# Shaping a nanobody against a type II restriction enzyme

The surface this nanobody covers is mostly helical. It combines acidic and polar side chains with leucines and alanines, and it is bordered by loops and a short piece of strand. It belongs to a type II restriction enzyme from Pseudomonadota.

Target sequence: MSKDRFEFAFESVLNASGIPAQLVKSRTNRGHDIDIRGVPVSLKTEAAATIKDDTIHVSKWMELGRGEWKLPLLRDLFLEHMQSYARIFTLRRLKDEGATIRYELVEIPKALLLEAANCELEVCTNSRQNPQPGYGYVRDAAGQLKYALYFDGGTERKLQIKHLRKDLCKVHATWSFGSAPA

Starting nanobody: QVQLVETGGGLVQTGGSLRLSCKASGRAFSNLFMGWFRQAPGKERDFVAKILLSGLLTTYADSVKGRFTISRDNASNMVYLLMNNLKPEDTAVYYCAALGLGYGRGYRADDYDYWGQGTQVTVSS

Here is the predicted structure of the unmutated complex.
């Protein structure tokens, strides 16, 4: 499905779910694809073959650039980038058994992502990549992982969100039929 | 939630220096952007500087670059503004601000959720 088709499906699902939306093309706003009543919104997508039902992966949150490579700085770049958005969504294309394709629109709570301010930072010191990648782990009070920031090093230099627990997010809509949303 | 208290204002001659302090209490995730704004009489609050949690990401208004330095000490919950080579146009009430769960790039006063009471800085010619 092309990006334009995903954006139209997203708008339709938001409106059907009682979240008024208007497709707005903005080429000057970093990181927001859709304006919902003047509110900047990030829309991510996930359609990898390895997609999991209970955890969310954002394979490219942002480019990390070629500046100074210190994990606290990279974590701060994530936090600054996230502040460009009021709300954050991911449109997930899941494969059910057989030929059925299932879509879900999931909102990632901004407050959950802001917990990265206190993440546990760890450099992957055994990596041969230059710069070496790192992690920022966000855990609950029991020490269980909520999600991890992954600061991909080497030539990639992009930030991912890995292992994000879907049960901490809100599923706004799911549909299972055909290539067009309801 | 978050309370902010500024200190360190006063009267200083042109070319002088002051260091403003902002003590934050009730610390939480809401302190992601800490910033300084200033307001001259009859004007809006103007952006001066911002700093993120690590202290490594700082941004300044063009009018203060090279003269002002924002810093933070997370152990003491303090944010500072070191103001060197002060000019009469720097005369204003200076405010410390914090961005919480709102959104924005931190350049506009409307981006910030929490404010201190302000401290007066007066630069005599």
């Amino acid at each position: 499905m092309s990006k334009d088709r995903f954006e139209f499906a997203f708008e339709s699902v938001l409106n059907a779910s009682g979240i008024p939306a208007q497709l707005v093309k903005s080429r000057t706003n970093r990181g927001h694809d859709i304006d919902i009543r003047g509110v900047p919104v990030s829309l991510k997508t996930e359609a990898a073959a390895t997609i999991k039902d209970d955890t969310i992966h954002v394979s490219k949150w942002m480019e990390l650039g070629r500046g100074e490579w210190k994990l606290p700085l990279l974590r701060d770049l994530f936090l600054e980038h996230m502040q460009s958005y009021a709300r954050i969504f991911t449109l997930r294309r899941l494969k059910d058994e057989g030929a059925t394709i299932r879509y879900e629109l999931v909102e990632i709570p901004k407050a959950l992502l802001l917990e990265a301010a206190n993440c546990e930072l760890e450099v992957c010191t055994n990596s041969r990549q230059n710069p070496q990648p790192g992690y920022g782990y966000v855990r609950d009070a029991a020490g269980q992982l909520k999600y991890a920031l992954y600061f991909d090093g080497g030539t990639e230099r992009k930030l991912q969100i890995k292992h994000l627990r879907k049960d901490l997010c809100k599923v706004h809509a799911t549909w299972s039929f055909g290539s067009a949303p309801a | 939630q978050v309370q902010l208290v500024e200190t360190g204002g006063g009267l200083v001659q042109t070319g002088g220096s002051l260091r403003l302090s902002c003590k934050a209490s009730g610390r939480a995730f809401s302190n992601l952007f800490m910033g300084w704004f200033r307001q001259a009489p009859g004007k809006e609050r103007d952006f001066v500087a911002k700093i993120l949690l690590s202290g490594l990401l700082t941004t300044y208004a063009d009018s203060v670059k090279g003269r002002f330095t924002i810093s933070r000490d997370n152990a003491s919950n303090m944010v500072y503004l070191l103001m060197n080579n002060l000019k009469p146009e720097d005369t204003a009430v200076y405010y410390c601000a914090a961005l919480g769960l709102g959104y924005g790039r931190g350049y506009r006063a409307d981006d910030y959720d929490y404010w201190g009471q302000g401290t007066q800085v007066t630069v005599s010619s």

Residues are numbered sequentially along each chain, not by an antibody scheme. All structures here are modelled, and every effect on binding is a computed judgement of the interface, not a measurement.

At the start, the nanobody's CDR1 and CDR2 loops lie along the target helix carrying D76, E80 and Q83, while CDR3 reaches from Q83 toward target P40 and A111. Each trial edits the template, meaning the best nanobody so far, and is compared with it.

## Trial 1: F33→D and L52→E

F33→D in CDR1 with L52→E in CDR2 is predicted to be severely damaging. In the template, F33 rests against target E80 and Q83, and L52 against D76 and E80. The variant cannot be placed reliably. Both edits put negative charge beside an acidic patch, so repulsion and lost packing are likely causes. The template stays.

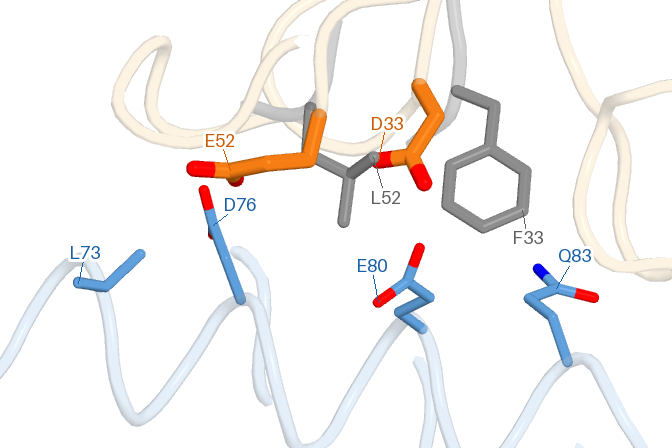
L52→E and F33→D laid onto the earlier pose near target D76, E80 and Q83, with old side chains gray, new ones orange and target residues blue. Dashes in these pictures mark polar contacts in a single prediction; the text follows the consensus of the predictions, so the two can differ.

## Trial 2: F33→W and L57→P

F33→W with L57→P in CDR2 is predicted to be tolerated, without a gain, and is not kept. W33 covers target E80 and Q83 as phenylalanine does, suggesting room for a larger ring. P57 settles against target L73 and D76, where leucine only grazes the helix, and binder Y103 adds a backbone hydrogen bond to target Q83. Extra contacts need not raise predicted affinity.

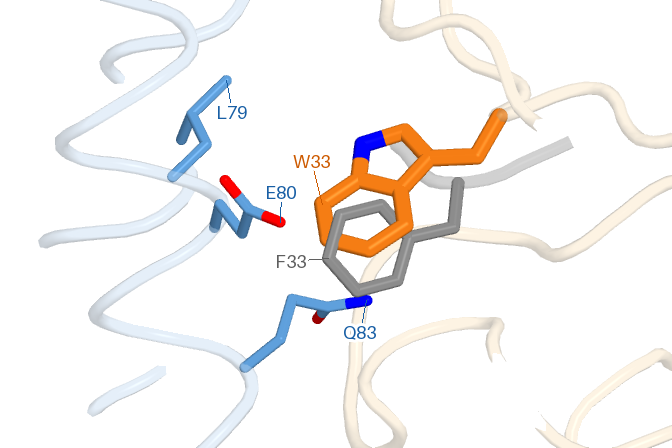
F33→W beside target L79, E80 and Q83.

## Trial 3: F29→Y and L99→I

With F29→Y in CDR1 and L99→I in CDR3, the design scores level with the template, which stays. Neither ring at 29 touches the target consistently. L99 leans on target Q83, while I99 hardly reaches it, so this nonpolar contact seems to contribute little.

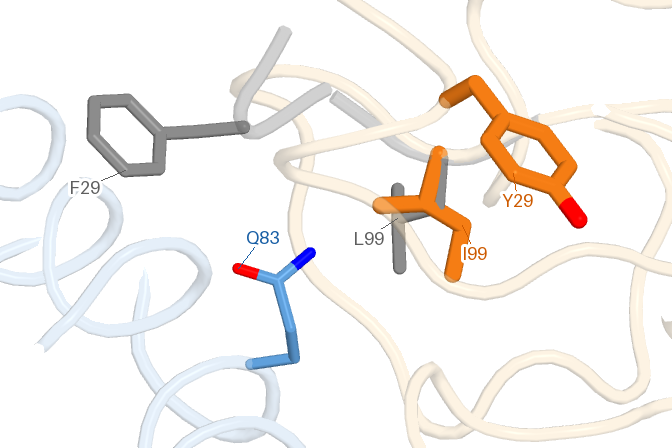
F29→Y and L99→I with target Q83, the old binder laid onto the new pose.

## Trial 4: S54→R and G104→Y

S54→R in CDR2 and G104→Y in CDR3 score far below the template and are dropped. S54 touches target P72 and hydrogen-bonds to D76 through side chain and backbone. G104 makes a backbone-to-backbone hydrogen bond with target Q83. No dependable pose emerges for the variant. Small residues let a loop approach closely, so bulk at either position could be responsible.

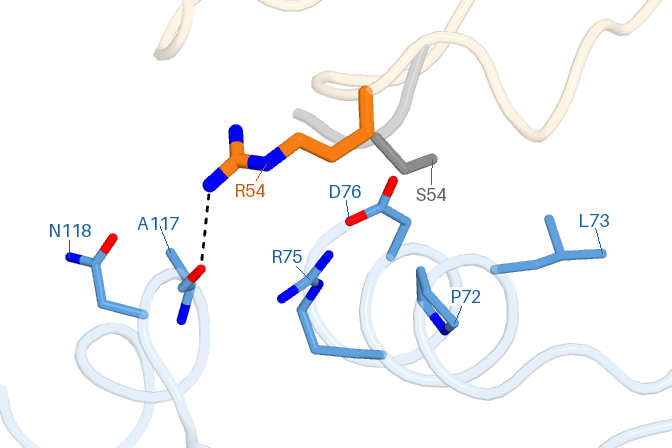
S54→R among target P72, R75, D76 and A117.

## Trial 5: L52→Y and S54→N

L52→Y with S54→N is predicted to be heavily damaging, and the template stands. L52 and S54 both meet target D76, and after the edits the binder's placement is uncertain. Asparagine can hydrogen-bond, but it is longer than serine, and tyrosine is bulkier than leucine. Either may crowd CDR2 against the helix.

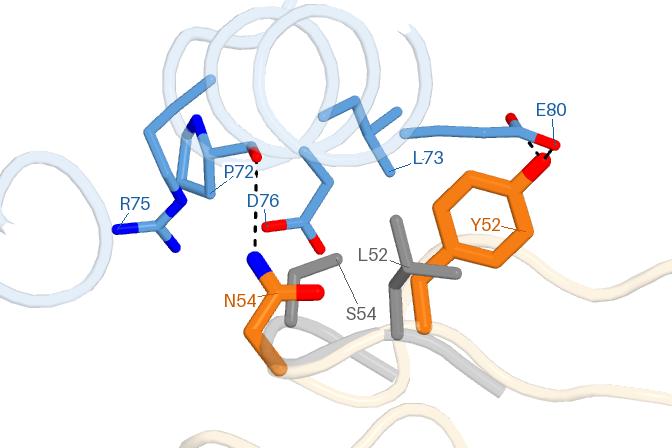
S54→N and L52→Y near target R75, D76 and E80.

## Trial 6: L56→Y and L99→Q

L56→Y in CDR2 with L99→Q scores above the template. Y56 keeps leucine's contact with target L73 and reaches K70, adding packing and a hydrogen bond. Q99 still lies against target Q83 but now hydrogen-bonds to it, as two amides can. These additions plausibly outweigh lost contacts between binder S54 and target P72, and binder L101 and target L114. Neither edit can claim sole credit, and both enter the template.

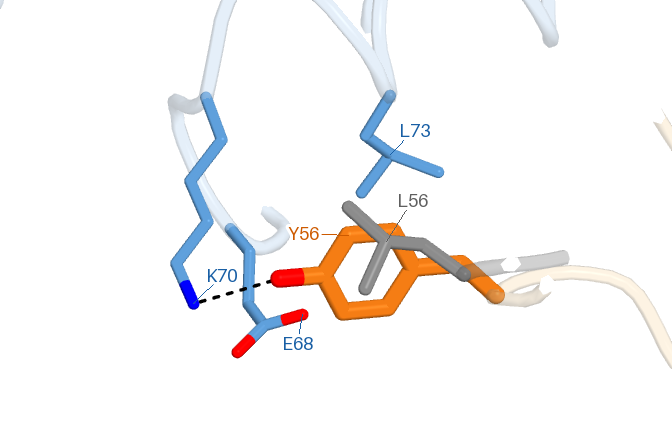
L56→Y beside target E68, K70 and L73.

## Trial 7: L101→I and Y103→R

The CDR3 pair L101→I and Y103→R is predicted to be damaging and is not kept. Position 101 trades target A111 for L114. Y103 spreads over target P40, Y85 and A86, whereas R103 leaves that patch and only brushes Q83. Binder S54 regains target P72, but G104 loses its backbone bond to Q83. A flexible, charged side chain probably replaces the ring poorly on this nonpolar patch.

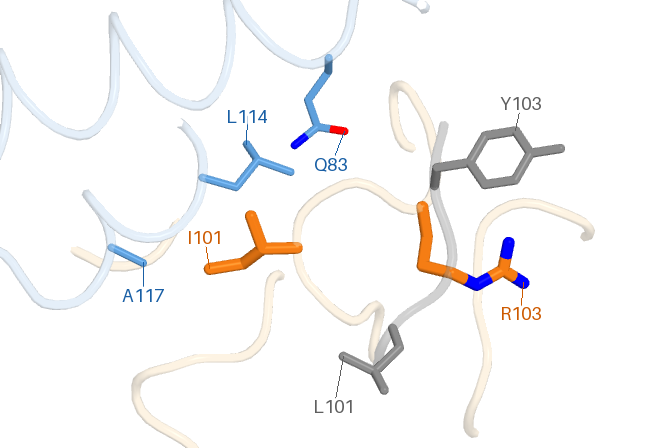
Y103→R and L101→I near target Q83, L114 and A117, the old binder laid onto the new pose.

## Trial 8: L32→Y, L52→I and L57→T

Together, L32→Y in CDR1, L52→I and L57→T are predicted to be advantageous. Y32 gives up leucine's contacts with target L79 and L114, but binder F33 and L53 now reach L114. I52 extends from target E80 to D76 and L79 as well. L57, which in this template lies along L73, D76, L77 and E80, becomes a threonine that hydrogen-bonds to D76 through side chain and backbone.

A hydroxyl suits that carboxylate, and the loops appear to settle differently around it, though no edit is isolated. All three are carried forward.

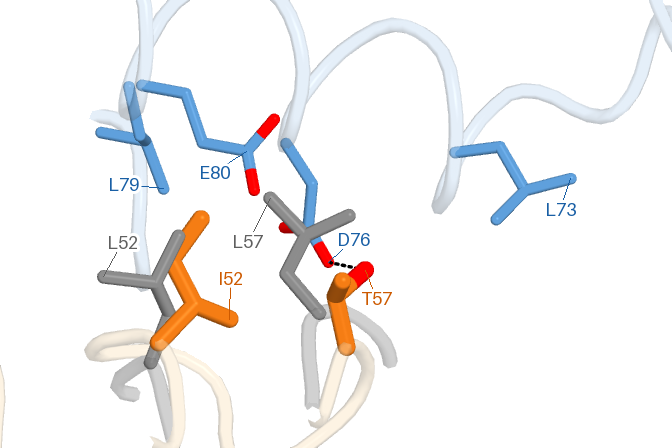
L57→T and L52→I against target D76, L79 and E80, the old binder laid onto the new pose.

## Trial 9: Q99→L and G104→T

Q99→L with G104→T scores far below the template and is discarded. Both positions lose their hydrogen bonds to target Q83 and hardly touch it, and binder F33 loses target L114. Leucine at 99 is compatible with the starting pose, so suspicion falls more on threonine, whose branched side chain may forbid the close approach glycine allows.

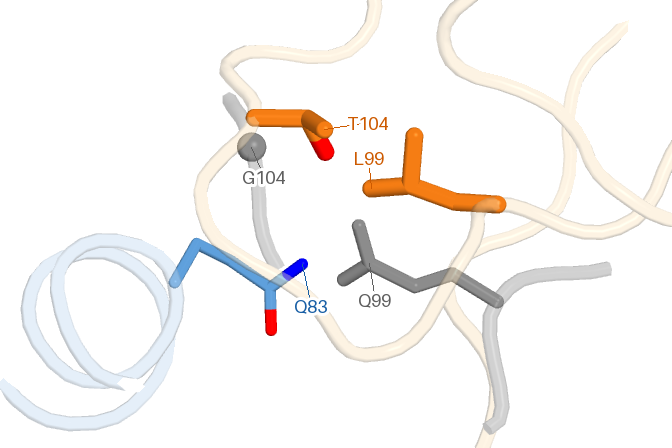
G104→T and Q99→L around target Q83.

## Trial 10: Y56→N and Y103→M

For Y56→N with Y103→M, the prediction is damaging, so the template stays. Y56, now resting on target P72 and L73, gives way to an asparagine that hydrogen-bonds to D76. M103 keeps the contacts with target P40 and A86 and adds Y85. The loss may reflect the uncovered proline and leucine, or a flexible chain fitting less well than a ring.

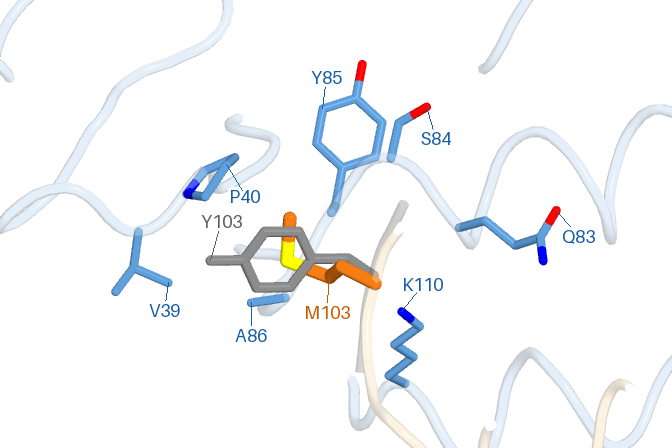
Y103→M near target P40, Y85 and A86.

## Trial 11: N31→L and F33→Y

The CDR1 edits N31→L and F33→Y score above the template. N31 only skims target L114 and E115, whereas L31 nestles against both and A111, a fitting place for a nonpolar side chain. Y33 keeps phenylalanine's contacts with target L79, Q83 and L114, and adds a hydrogen bond to the L79 backbone, presumably through its hydroxyl. Either could explain the gain, and both join the template.

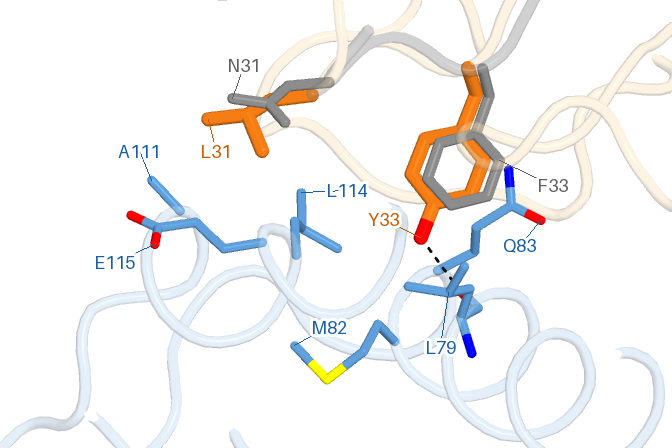
F33→Y and N31→L among target L79, Q83, A111, L114 and E115.

## Trial 12: L31→I and I52→R

L31→I with I52→R is predicted to be very damaging and is dropped. The template's L31 meets target A111, L114 and E115, and I52 meets D76, L79 and E80, but the variant has no trustworthy placement. Arginine might seem a match for those acids, yet the space may only fit a compact nonpolar residue. The altered branching at 31 could also contribute.

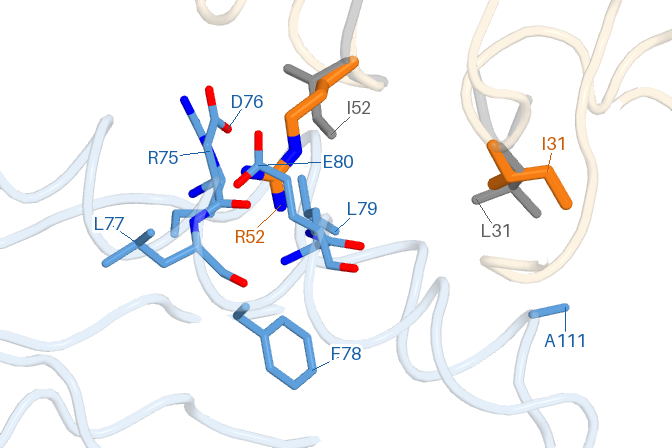
I52→R and L31→I laid onto the earlier pose near target D76, L79, E80 and A111.

## Trial 13: Q99→D and Y103→T

Q99→D and Y103→T score below the template, which is retained. The shorter aspartate loses the hydrogen bond to target Q83. T103 touches target P40, Y85 and A86, but offers less surface than tyrosine. Binder S54 also loses a hydrogen bond to target R75. Reduced reach at either edited position is a plausible cause.

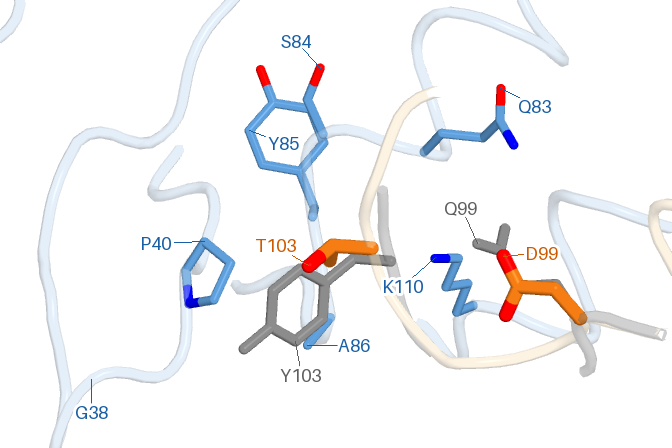
Y103→T and Q99→D near target P40, Q83, Y85 and A86.

## Trial 14: Y33→H and G106→S

Y33→H with G106→S in CDR3 is predicted to be damaging and is not adopted. H33 keeps the bond to the target's L79 backbone and adds one to Q83, but no longer reaches L114. Position 106 loses its faint touch on Q83. Binder K50 regains a salt bridge with target E80 seen in the starting design, while binder L31, L53 and S54 lose target E115, L114 and R75 respectively. The new polar contacts apparently cannot repay these losses.

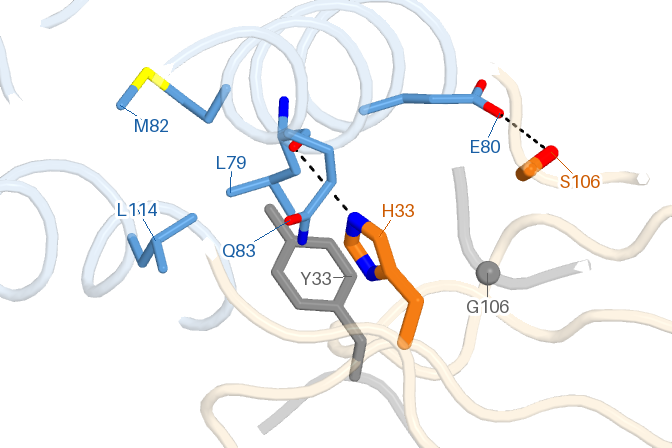
Y33→H and G106→S with target L79, Q83 and L114.

## Trial 15: L31→I and S54→H

With L31→I and S54→H, the design scores far below the template and is set aside. S54 sits between target R75 and A117, hydrogen-bonding to R75 and D76, and an imidazole may not fit there. The variant's pose is too uncertain to read contacts from. L31→I also appears in trial 12, so it could contribute to both results.

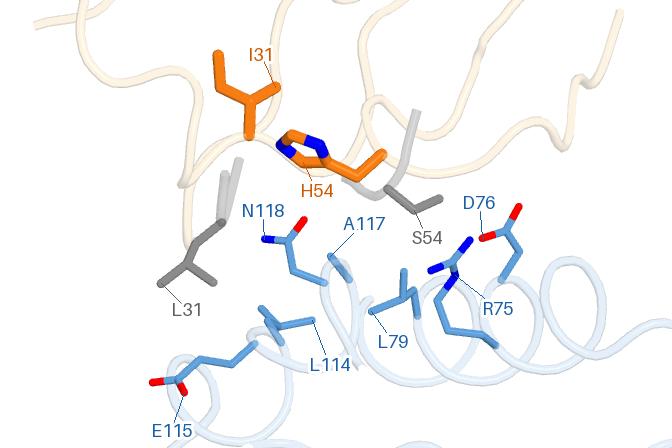
S54→H and L31→I near target R75, D76, L114 and A117.

## The resulting design

The best design comes from trial 11 and carries N31→L, L32→Y, F33→Y, L52→I, L56→Y, L57→T and L99→Q. It scores far above the start, with a confidently predicted interface.

Final nanobody: QVQLVETGGGLVQTGGSLRLSCKASGRAFSLYYMGWFRQAPGKERDFVAKIILSGYTTTYADSVKGRFTISRDNASNMVYLLMNNLKPEDTAVYYCAAQGLGYGRGYRADDYDYWGQGTQVTVSS

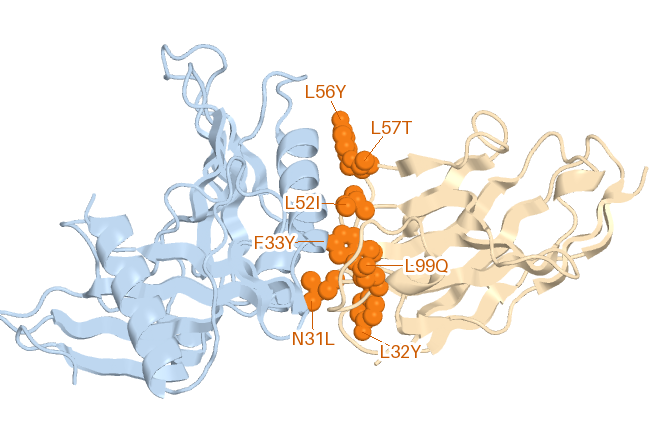
The final complex, with the target pale blue, the binder pale orange and side chains that differ from the start as orange spheres.

## What this target wants

Because edits come in groups, these preferences are inferences. The predictions favor hydrogen bonds to target D76 and Q83. Small hydroxyl residues at binder 54 and 57 serve D76, while glutamine at 99 and the backbone of glycine 104 serve Q83.

Around these, they favor nonpolar cover. Binder L31, L53 and L101 lie on the target helix spanning K110 to A117, and compact I52 fits against target D76, L79 and E80. Tyrosine suits binder 33 over target L79 and L114, 56 over P72 and L73, and 103 over P40 and A86.

The predictions argue against acids at binder 33 and 52, charge or bulk at 52, enlarging 54 or 104, and giving up the ring at 103. Isoleucine at 31 also remains suspect.